# Editing a minibinder against a four helix bundle protein

The target is a four helix bundle protein from Bacteroidota, possibly a single domain of it.

Target sequence: MENGNDRNTTFFRFEDLRIYHKALNYTKWVNEVSREIAETENSGLLDRFNTSSHNIVLNIAEGSARNKSQFIYYLKMAKSAVRECLVFTSILHKLELFSDEEEDESRNQLMEMTKMIGALISSLQRSVNKREEDQDDFANNNDMSAD

Starting binder sequence: MSAYELIKIIYEFMDFLESQGVPSSKVSKLTKKELEEYFKEFLKSKGIKYTPKAKDIFEDVYPYLKDYYGIPDNN

Folding the sequences together gives this model.
């Protein structure tokens, strides 16, 4: 007896994260608006825009599987990809390929993701710093690289 | 506690605040102490006692809330 239509789904922990779904929804939006523009002379620009949007969600997913310090690194990379998408948004608007409404929509989503990612970095950094202070009595605390 | 577990607690606590009628604009005006009292109620709603470990978790949760909601320093 076959039920048909049963969807074989796989659960990964990062799929519970709201920031993951925000970033994923943004990639869908970028893809949709890019297909509406779909002109050959802008295909390279649009490909790079889509790639940057993918990098937001891919860095979140990768970082979520790692320890807190590594996750901070990947969250900073996701934030860098957010800034890239902001630049592409501005370029497309300046080329008159985005309307004012499309620019506002993109910027609003990017602002929300920036807030969420920045807040996660702050929480994780606080947690990492506390543990490092507790463990660093033996090591010289002033020699830790900031970069 | 893992980054995943911390993030899940953060999101669940934000949902709890909304369920208590505390929207984003109100959260930005709460003191750290007032947020800690809400966190105690949140844990109570889950049957969890407010232990020293729970306070340590709140100290990791608070920087997220501070930055996300724009809570001023020395609030």
């Amino acid at each position: 007896m076959e039920n048909g239509n049963d969807r074989n789904t796989t659960f990964f922990r990062f799929e519970d994260l709201r920031i993951y779904h925000k970033a994923l929804n943004y990639t869908k939006w970028v893809n949709e608006v890019s297909r509406e523009i779909a002109e050959t002379e802008n295909s390279g620009l649009l490909d790079r825009f889509n790639t940057s949007s993918h990098n937001i969600v891919l860095n979140i997913a990768e970082g979520s599987a790692r320890n807190k310090s590594q996750f901070i690194y990947y969250l900073k990379m996701a934030k860098s990809a957010v800034r890239e998408c902001l630049v592409f948004t501005s370029i497309l608007h300046k080329l008159e390929l985005f309307s004012d409404e499309e620019e506002d929509e993109s910027r609003n989503q990017l602002m929300e993701m920036t807030k969420m990612i920045g807040a996660l970095i702050s929480s994780l950094q606080r947690s990492v710093n506390k543990r490092e202070e507790d463990q660093d009595d033996f090591a010289n605390n002033n020699d830790m690289s900031a970069d | 506690m893992s980054a995943y577990e911390l993030i899940k607690i953060i999101y669940e606590f934000m949902d709890f605040l909304e369920s208590q009628g505390v929207p984003s604009s109100k959260v930005s005006k709460l003191t750290k102490k007032e947020l800690e009292e809400y966190f105690k109620e949140f844990l109570k709603s889950k049957g969890i006692k407010y232990t020293p470990k729970a306070k340590d978790i709140f100290e990791d949760v608070y920087p997220y809330l501070k930055d996300y909601y724009g809570i001023p320093d020395n609030n």

Every structure and binding effect described here is predicted by computation, not measured.

## Step 1: Asp56→Tyr + Asp67→His

Q: Binder Asp56 forms a salt bridge with target Lys130, while Asp67 rests on target Ala119 and hydrogen-bonds to Ser122. What does Asp56→Tyr + Asp67→His do?

A: Predicted binding is essentially unchanged, so the starting design stays. Tyr56 lies against target Lys130 and hydrogen-bonds to Asp134, and His67 meets target Gly118 and Ala119. The new contacts may offset the lost ones.

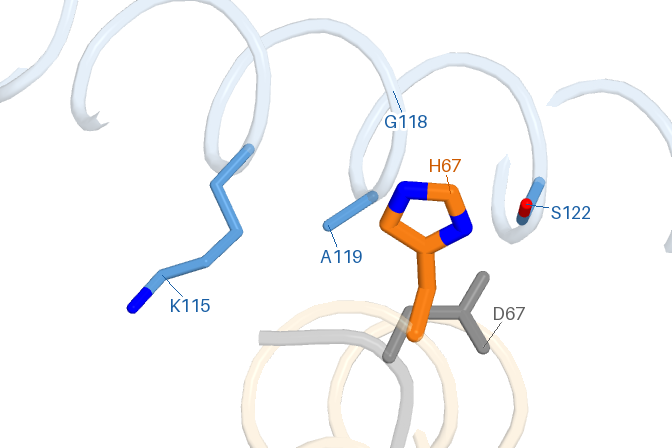
Asp67→His, with the old side chain gray, the new one orange, and target residues including Gly118, Ala119 and Ser122 blue. Here and below, any dashes link polar atoms that lie close in one sampled model; the description keeps to bonds found in a majority of the models.

## Step 2: Asp60→Asn

Q: Binder Asp60 hydrogen-bonds to target Ser127 and has a backbone hydrogen bond with Ser123. What happens when Asp60→Asn removes its charge?

A: The variant ranks about the same and is not kept. Asn60 still touches both serines and hydrogen-bonds to target Arg126 instead of Ser127, while binder Asp56 loses its salt bridge. A neutral polar group seems sufficient here.

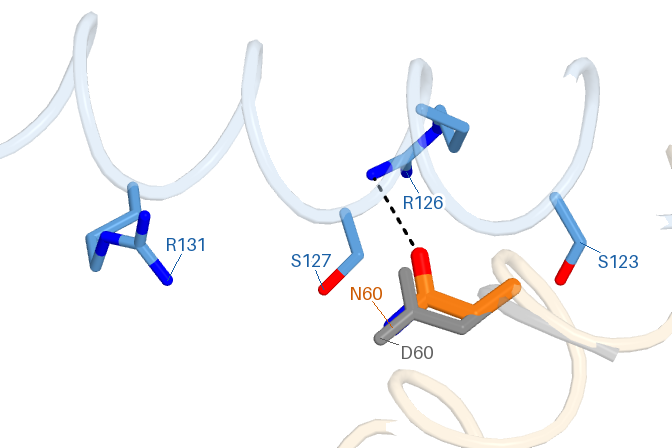
Asp60→Asn beside target Ser123, Arg126 and Ser127.

## Step 3: Lys8→His + Glu59→Tyr

Q: Binder Lys8 and Glu59 form salt bridges with target Asp16 and Arg126, respectively. How does Lys8→His + Glu59→Tyr fare?

A: The pair is expected to reduce affinity and is dropped. His8 leans on target Asp16, and Tyr59 only grazes Arg126. Losing both charge pairs is the likely cost, though their shares cannot be separated.

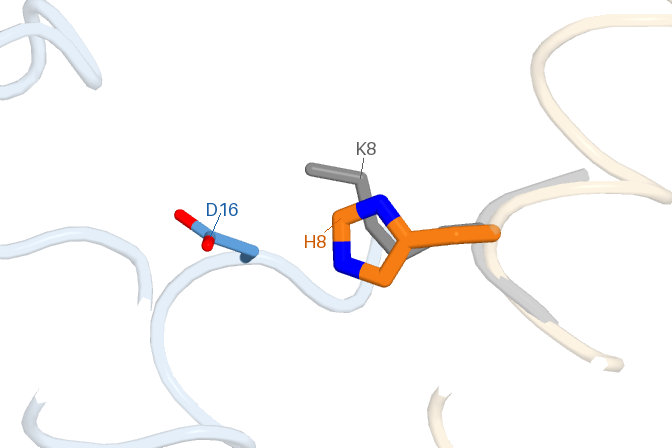
Lys8→His beside target Asp16.

## Step 4: Ile7→Trp

Q: Binder Ile7 nestles against target Leu17, Phe71 and Leu120. What follows from Ile7→Trp?

A: Predicted binding is sharply reduced, and Ile7 stays. No reliable bound arrangement emerges. Although the patch is hydrophobic, tryptophan's double ring is probably too large for the space.

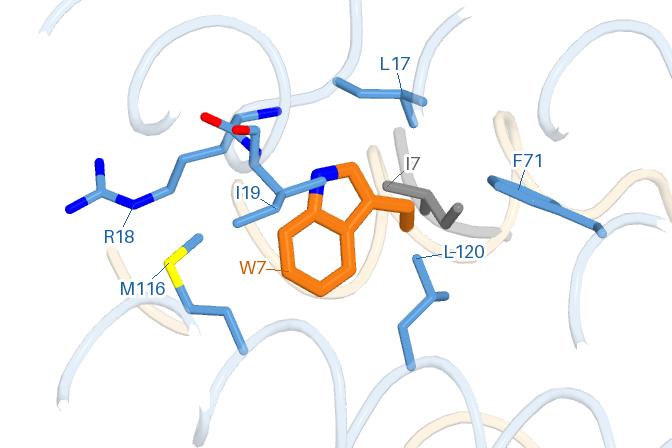
Ile7→Trp among target Leu17, Phe71 and Leu120.

## Step 5: Ile7→Val + Tyr11→Phe + Glu59→Met + Tyr68→Phe

Q: Binder Ile7 covers the hydrophobic patch, and Glu59 pairs with target Arg126. Tyr11 hydrogen-bonds to the target's Ile19 backbone, and Tyr68 to its Glu112. What comes of Ile7→Val + Tyr11→Phe + Glu59→Met + Tyr68→Phe?

A: The set ranks far worse and is discarded. The binder cannot be placed with confidence. Stripping away two hydroxyls and a charge may remove polar anchors, but no single edit can be blamed.

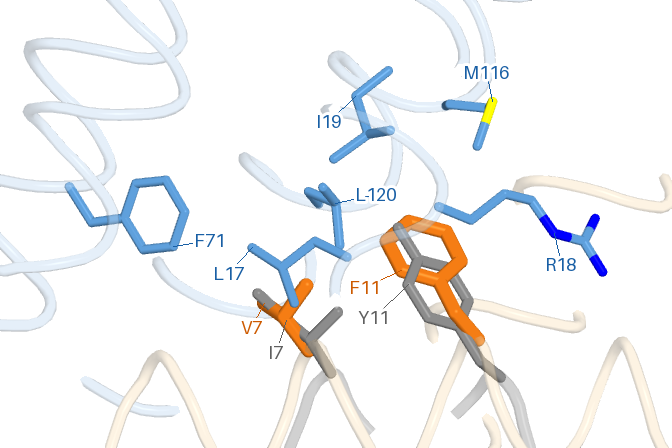
Tyr11→Phe + Ile7→Val near target Leu17, Ile19 and Leu120.

## Step 6: Lys8→Arg + Asp67→Pro

Q: Binder Lys8 pairs with target Asp16, and Asp67, in the binder's fourth helix, contacts target Ala119 and Ser122. What about Lys8→Arg + Asp67→Pro?

A: This is predicted to impair binding severely, so neither edit stays. The complex becomes uncertain. Arginine preserves the charge, making proline, which tends to break helices, the likelier but unproven cause.

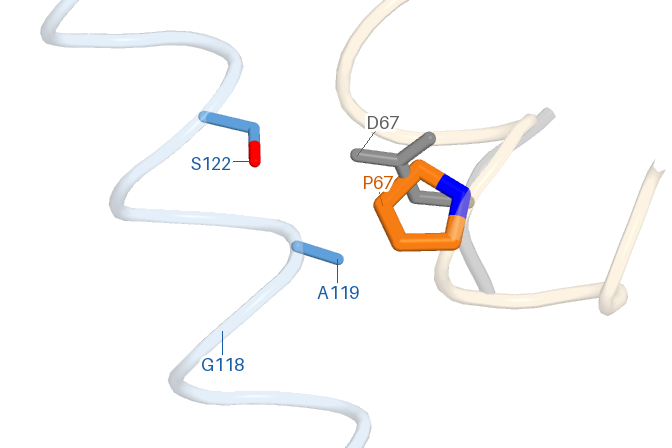
Asp67→Pro beside target Gly118, Ala119 and Ser122.

## Step 7: Tyr11→Trp + Asp60→Tyr

Q: Binder Tyr11 lies on target Leu17 and Arg18, and Asp60 meets target Ser123 and Ser127. How does Tyr11→Trp + Asp60→Tyr compare?

A: It ranks far worse than the best design so far and is set aside. There is no dependable complex to inspect, though either larger side chain could crowd the interface.

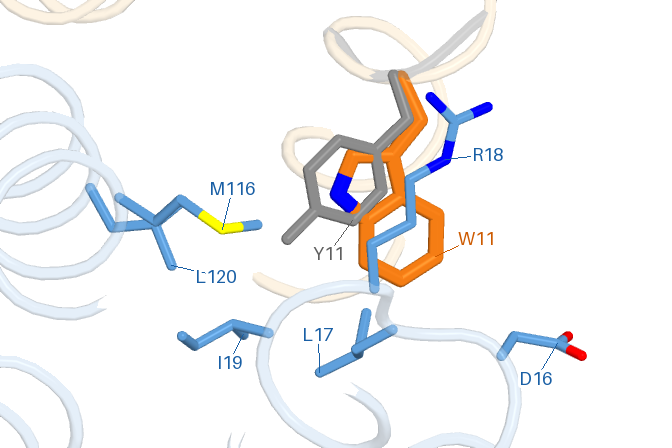
Tyr11→Trp, overlaid on the earlier design's pose, near target Leu17, Arg18 and Ile19.

## Step 8: Ser2→Glu + Ile10→Gln + Pro63→Gln + Tyr68→Trp

Q: Binder Ser2 and Ile10 brush target Lys68 and Ser123, respectively. Pro63 rests on target Ser122 and Arg126, and Tyr68 on target Glu112, Lys115 and Met116. What does Ser2→Glu + Ile10→Gln + Pro63→Gln + Tyr68→Trp bring?

A: Expected affinity falls steeply, and the edits are dropped. The binder's placement is unresolved. Losing the Tyr68 hydroxyl or making position 10 polar could each contribute.

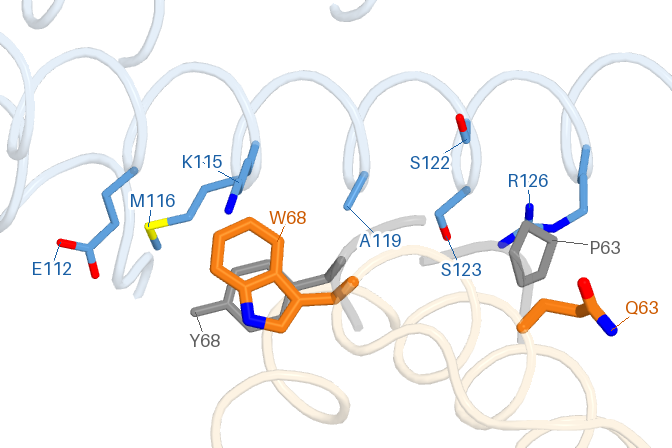
Tyr68→Trp + Pro63→Gln near target Glu112, Met116, Ser122 and Arg126.

## Step 9: Ala3→Ile + Ile7→Glu + Tyr11→Glu + Glu37→Lys

Q: Binder Ala3 touches target Phe71, Ile7 and Tyr11 share target Leu17, and Glu37 has no lasting target contact. What results from Ala3→Ile + Ile7→Glu + Tyr11→Glu + Glu37→Lys?

A: The combination is predicted to diminish binding greatly and is not kept. No convincing complex forms in the model. Burying carboxylates against hydrophobic residues is one plausible penalty.

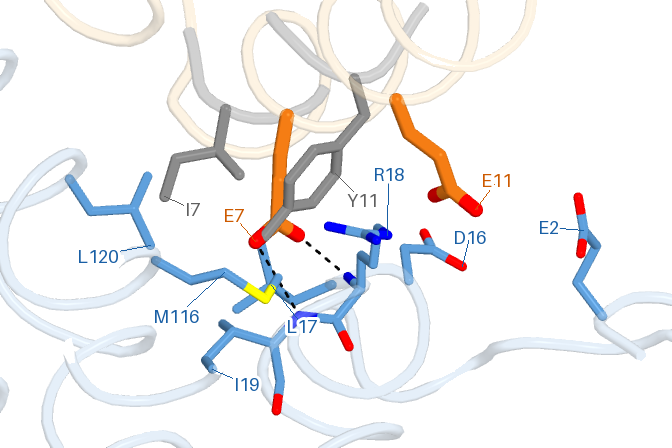
Ile7→Glu + Tyr11→Glu near target Leu17, Met116 and Leu120.

## Step 10: Asp60→Phe

Q: Binder Asp60 makes polar contacts with target Ser123 and Ser127. What is the effect of Asp60→Phe?

A: Predicted binding is reduced, so aspartate remains. Phe60 presses on target Ser123, Leu124 and Ser127 but loses the Ser127 hydrogen bond. Binder Met1 and Asp56 also lose polar links, although Tyr64 gains one. Since asparagine is tolerated, this site appears to prefer something small and polar.

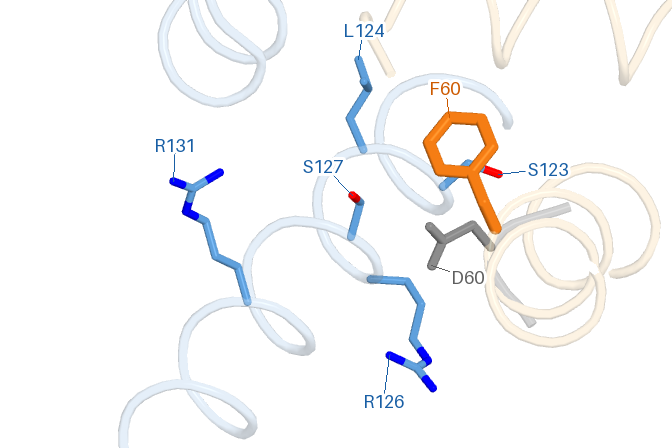
Asp60→Phe beside target Ser123, Leu124 and Ser127.

## Step 11: Ala3→Ile + Tyr11→Phe

Q: Binder Ala3 sits against target Phe71, and Tyr11 hydrogen-bonds to the target's Ile19 backbone. Where does Ala3→Ile + Tyr11→Phe rank?

A: It ranks far worse and is discarded, with no trustworthy docking. Added bulk at position 3, the missing hydroxyl at position 11, or both may be responsible.

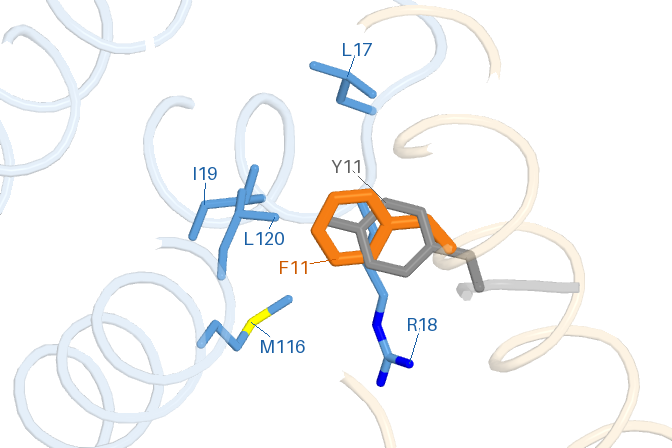
Tyr11→Phe beside target Leu17, Arg18 and Ile19.

## Step 12: Ala3→Ile + Tyr64→Phe

Q: Binder Ala3 meets target Phe71, while Tyr64 covers target Ala119 and Leu120. How does Ala3→Ile + Tyr64→Phe turn out?

A: The pair is expected to reduce affinity heavily and is dropped. Its bound position is unclear. Every variant containing Ala3→Ile has fared badly, suggesting limited room, but each also carries other edits.

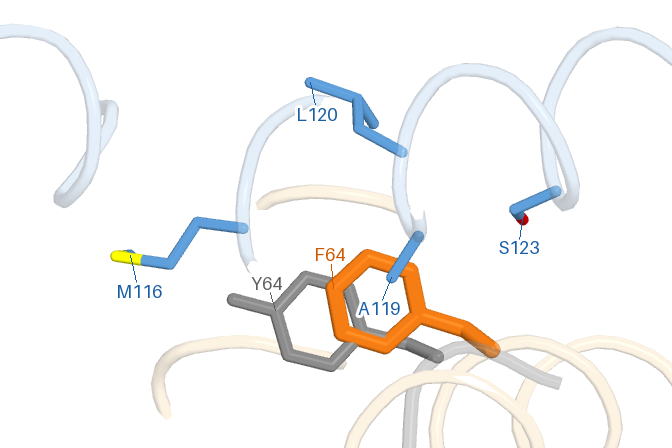
Tyr64→Phe beside target Met116, Ala119 and Leu120.

## Step 13: Pro63→His

Q: Binder Pro63 contacts target Ser122 and Arg126. What does Pro63→His do?

A: Predicted binding is about unchanged, and proline stays. His63 retains only the Arg126 contact, and binder Asp56 switches its salt bridge from target Lys130 to Arg126. These shifts apparently balance out.

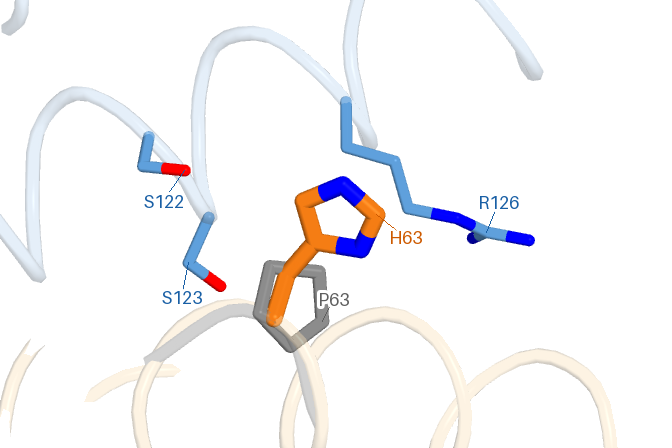
Pro63→His beside target Ser122, Ser123 and Arg126.

## Step 14: Pro63→Asp + Tyr64→Phe

Q: Binder Pro63 adjoins target Ser122 and Arg126, and Tyr64 lies over target Ala119 and Leu120. What happens with Pro63→Asp + Tyr64→Phe?

A: The variant ranks far worse and is not kept. Yet Asp63 forms a salt bridge with target Arg126, and Phe64 adds target Met116, so the contacts do not explain the result. Both variants with Tyr64→Phe do poorly, hinting that the hydroxyl matters.

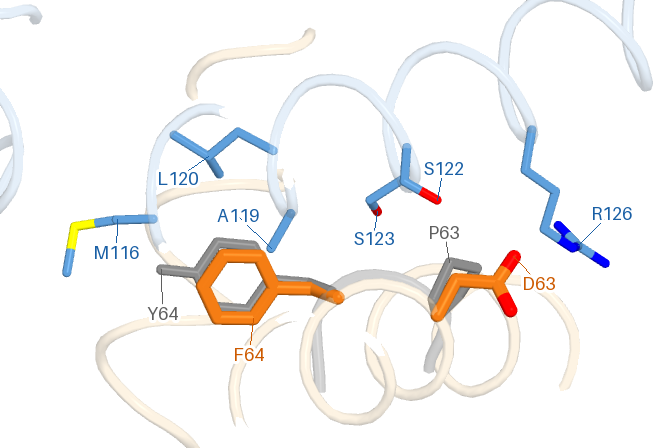
Tyr64→Phe + Pro63→Asp near target Met116, Leu120 and Arg126.

## Step 15: Ile7→Thr

Q: Binder Ile7, in the first helix, touches target Leu17, Phe71 and Leu120. How does Ile7→Thr fare?

A: Predicted binding is improved, making this the best design so far. Thr7 keeps both leucines but leaves Phe71. Binder Tyr11 gains packing against target Ile19 and a backbone hydrogen bond with Arg18, and binder Ala3 reaches target Lys68. A smaller side chain may let the helix settle closer, consistent with tryptophan's poor showing.

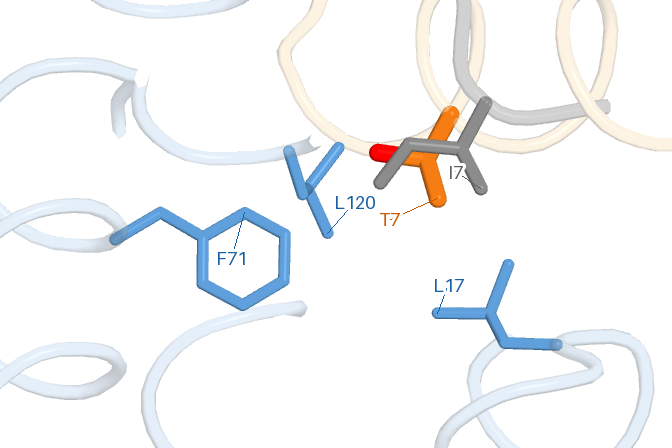
Ile7→Thr among target Leu17, Phe71 and Leu120.

## Step 16: Tyr64→Leu

Q: Binder Tyr64 rests on target Ala119 and Leu120. With Thr7 in place, what does Tyr64→Leu do?

A: It is predicted to impair binding greatly, so tyrosine stays. The model finds no secure placement. Leucine is hydrophobic, but probably cannot replace tyrosine's flat ring and polar tip.

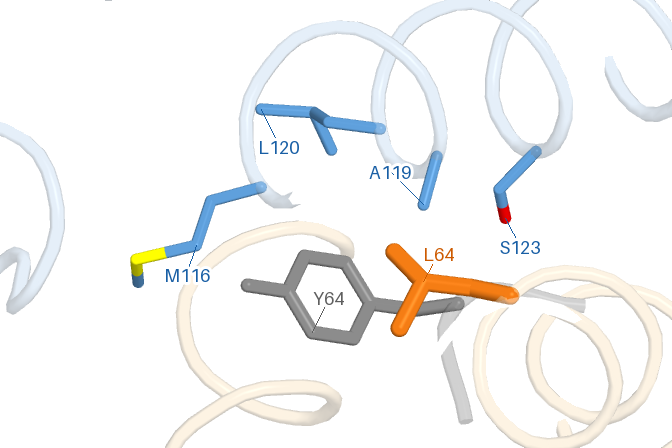
Tyr64→Leu beside target Ala119, Leu120 and Ser123.

## Step 17: Ser28→Asn + Pro63→Ala

Q: Binder Ser28, in the second helix, has no persistent target contact, while Pro63 meets target Ser122 and Arg126. What follows from Ser28→Asn + Pro63→Ala?

A: The pair is expected to enhance affinity, and both edits carry forward. Asn28 remains unengaged, and Ala63 only skims the target. Binder Glu59 now lies against target Arg126, while Asp56 loses its bridge to target Lys130. Alanine may steady the fourth helix, though neither edit is tested alone.

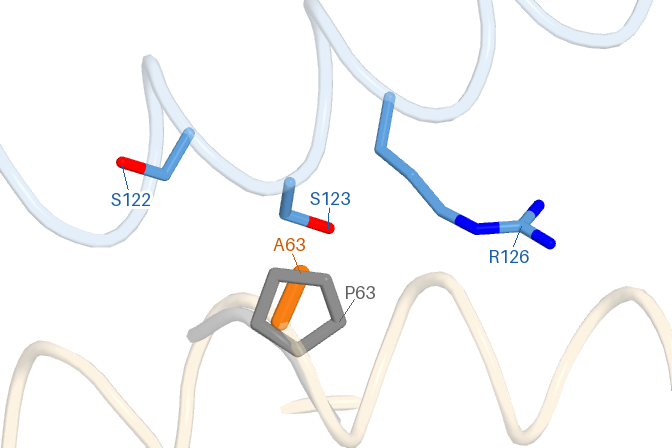
Pro63→Ala beside target Ser122, Ser123 and Arg126.

## Step 18: Asp67→Glu

Q: Binder Asp67 touches target Ala119 and hydrogen-bonds to Ser122. What if Asp67→Glu lengthens it?

A: The variant ranks about level with the best design so far and is not adopted. Glu67 touches both target residues without the hydrogen bond, suggesting that this bond contributes little.

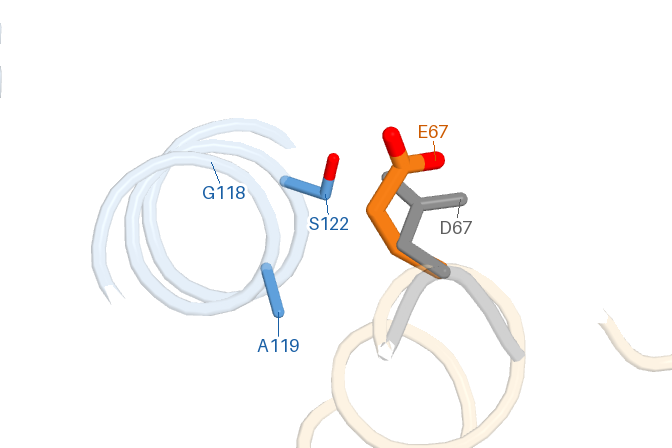
Asp67→Glu beside target Gly118, Ala119 and Ser122.

## Step 19: Ile9→Leu + Lys29→Gln + Ala63→Val + Asp67→Glu

Q: Binder Ile9 and Lys29 lack stable target contacts. Ala63 grazes target Ser122, Ser123 and Arg126, and Asp67 meets target Ala119 and Ser122. What comes of Ile9→Leu + Lys29→Gln + Ala63→Val + Asp67→Glu?

A: The set is predicted to boost binding and is kept. Val63 sits snugly on the residues alanine grazed, Glu67 preserves aspartate's contacts, and binder Asp56 gains a backbone hydrogen bond with target Arg126. Valine's fuller fit is a plausible reason, although Leu9 and Gln29 could help indirectly.

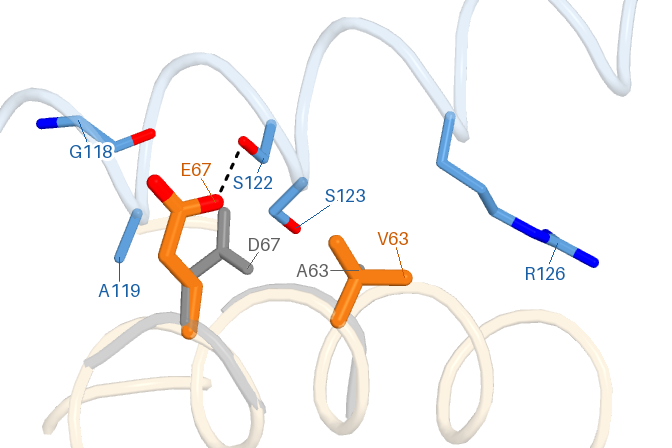
Asp67→Glu + Ala63→Val near target Ala119, Ser122, Ser123 and Arg126.

## The resulting design

The overall best comes from step 19 and ranks far better than the start. It carries Ile7→Thr + Ile9→Leu + Ser28→Asn + Lys29→Gln + Pro63→Val + Asp67→Glu.

Final binder sequence: MSAYELTKLIYEFMDFLESQGVPSSKVNQLTKKELEEYFKEFLKSKGIKYTPKAKDIFEDVYVYLKEYYGIPDNN

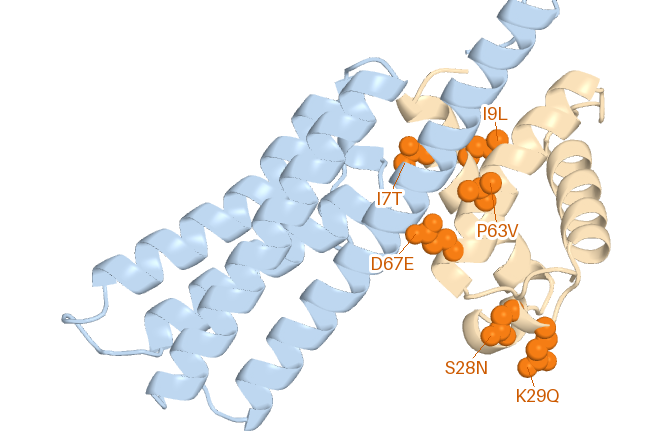
The final complex, with the target pale blue, the binder pale orange, and side chains that differ from the start as orange spheres.

## What the predictions favor

The binder's first and fourth helices carry the modelled interface. On the first, the predictions favor compact threonine at position 7, against target Leu17 and Leu120. The best design also retains small Ala3, Tyr4 and Tyr11 around target Leu17, and Lys8 and Asp15 paired with target Asp16 and Arg18, though none of these is tested alone.

On the fourth helix, they favor a small polar residue at 60, compact valine at 63, and tyrosine at 64 over target Ala119 and Leu120. Acidic binder residues at 56, 59 and 60 surround target Arg126, and Tyr68 hydrogen-bonds to target Glu112. Position 67 accepts either aspartate or glutamate.

The clearest binder edits to avoid are tryptophan at 7, leucine at 64 and, less severely, phenylalanine at 60. Combined edits also caution against isoleucine at 3, proline at 67, replacing the interface tyrosines, and removing the charges at 8 and 59 together.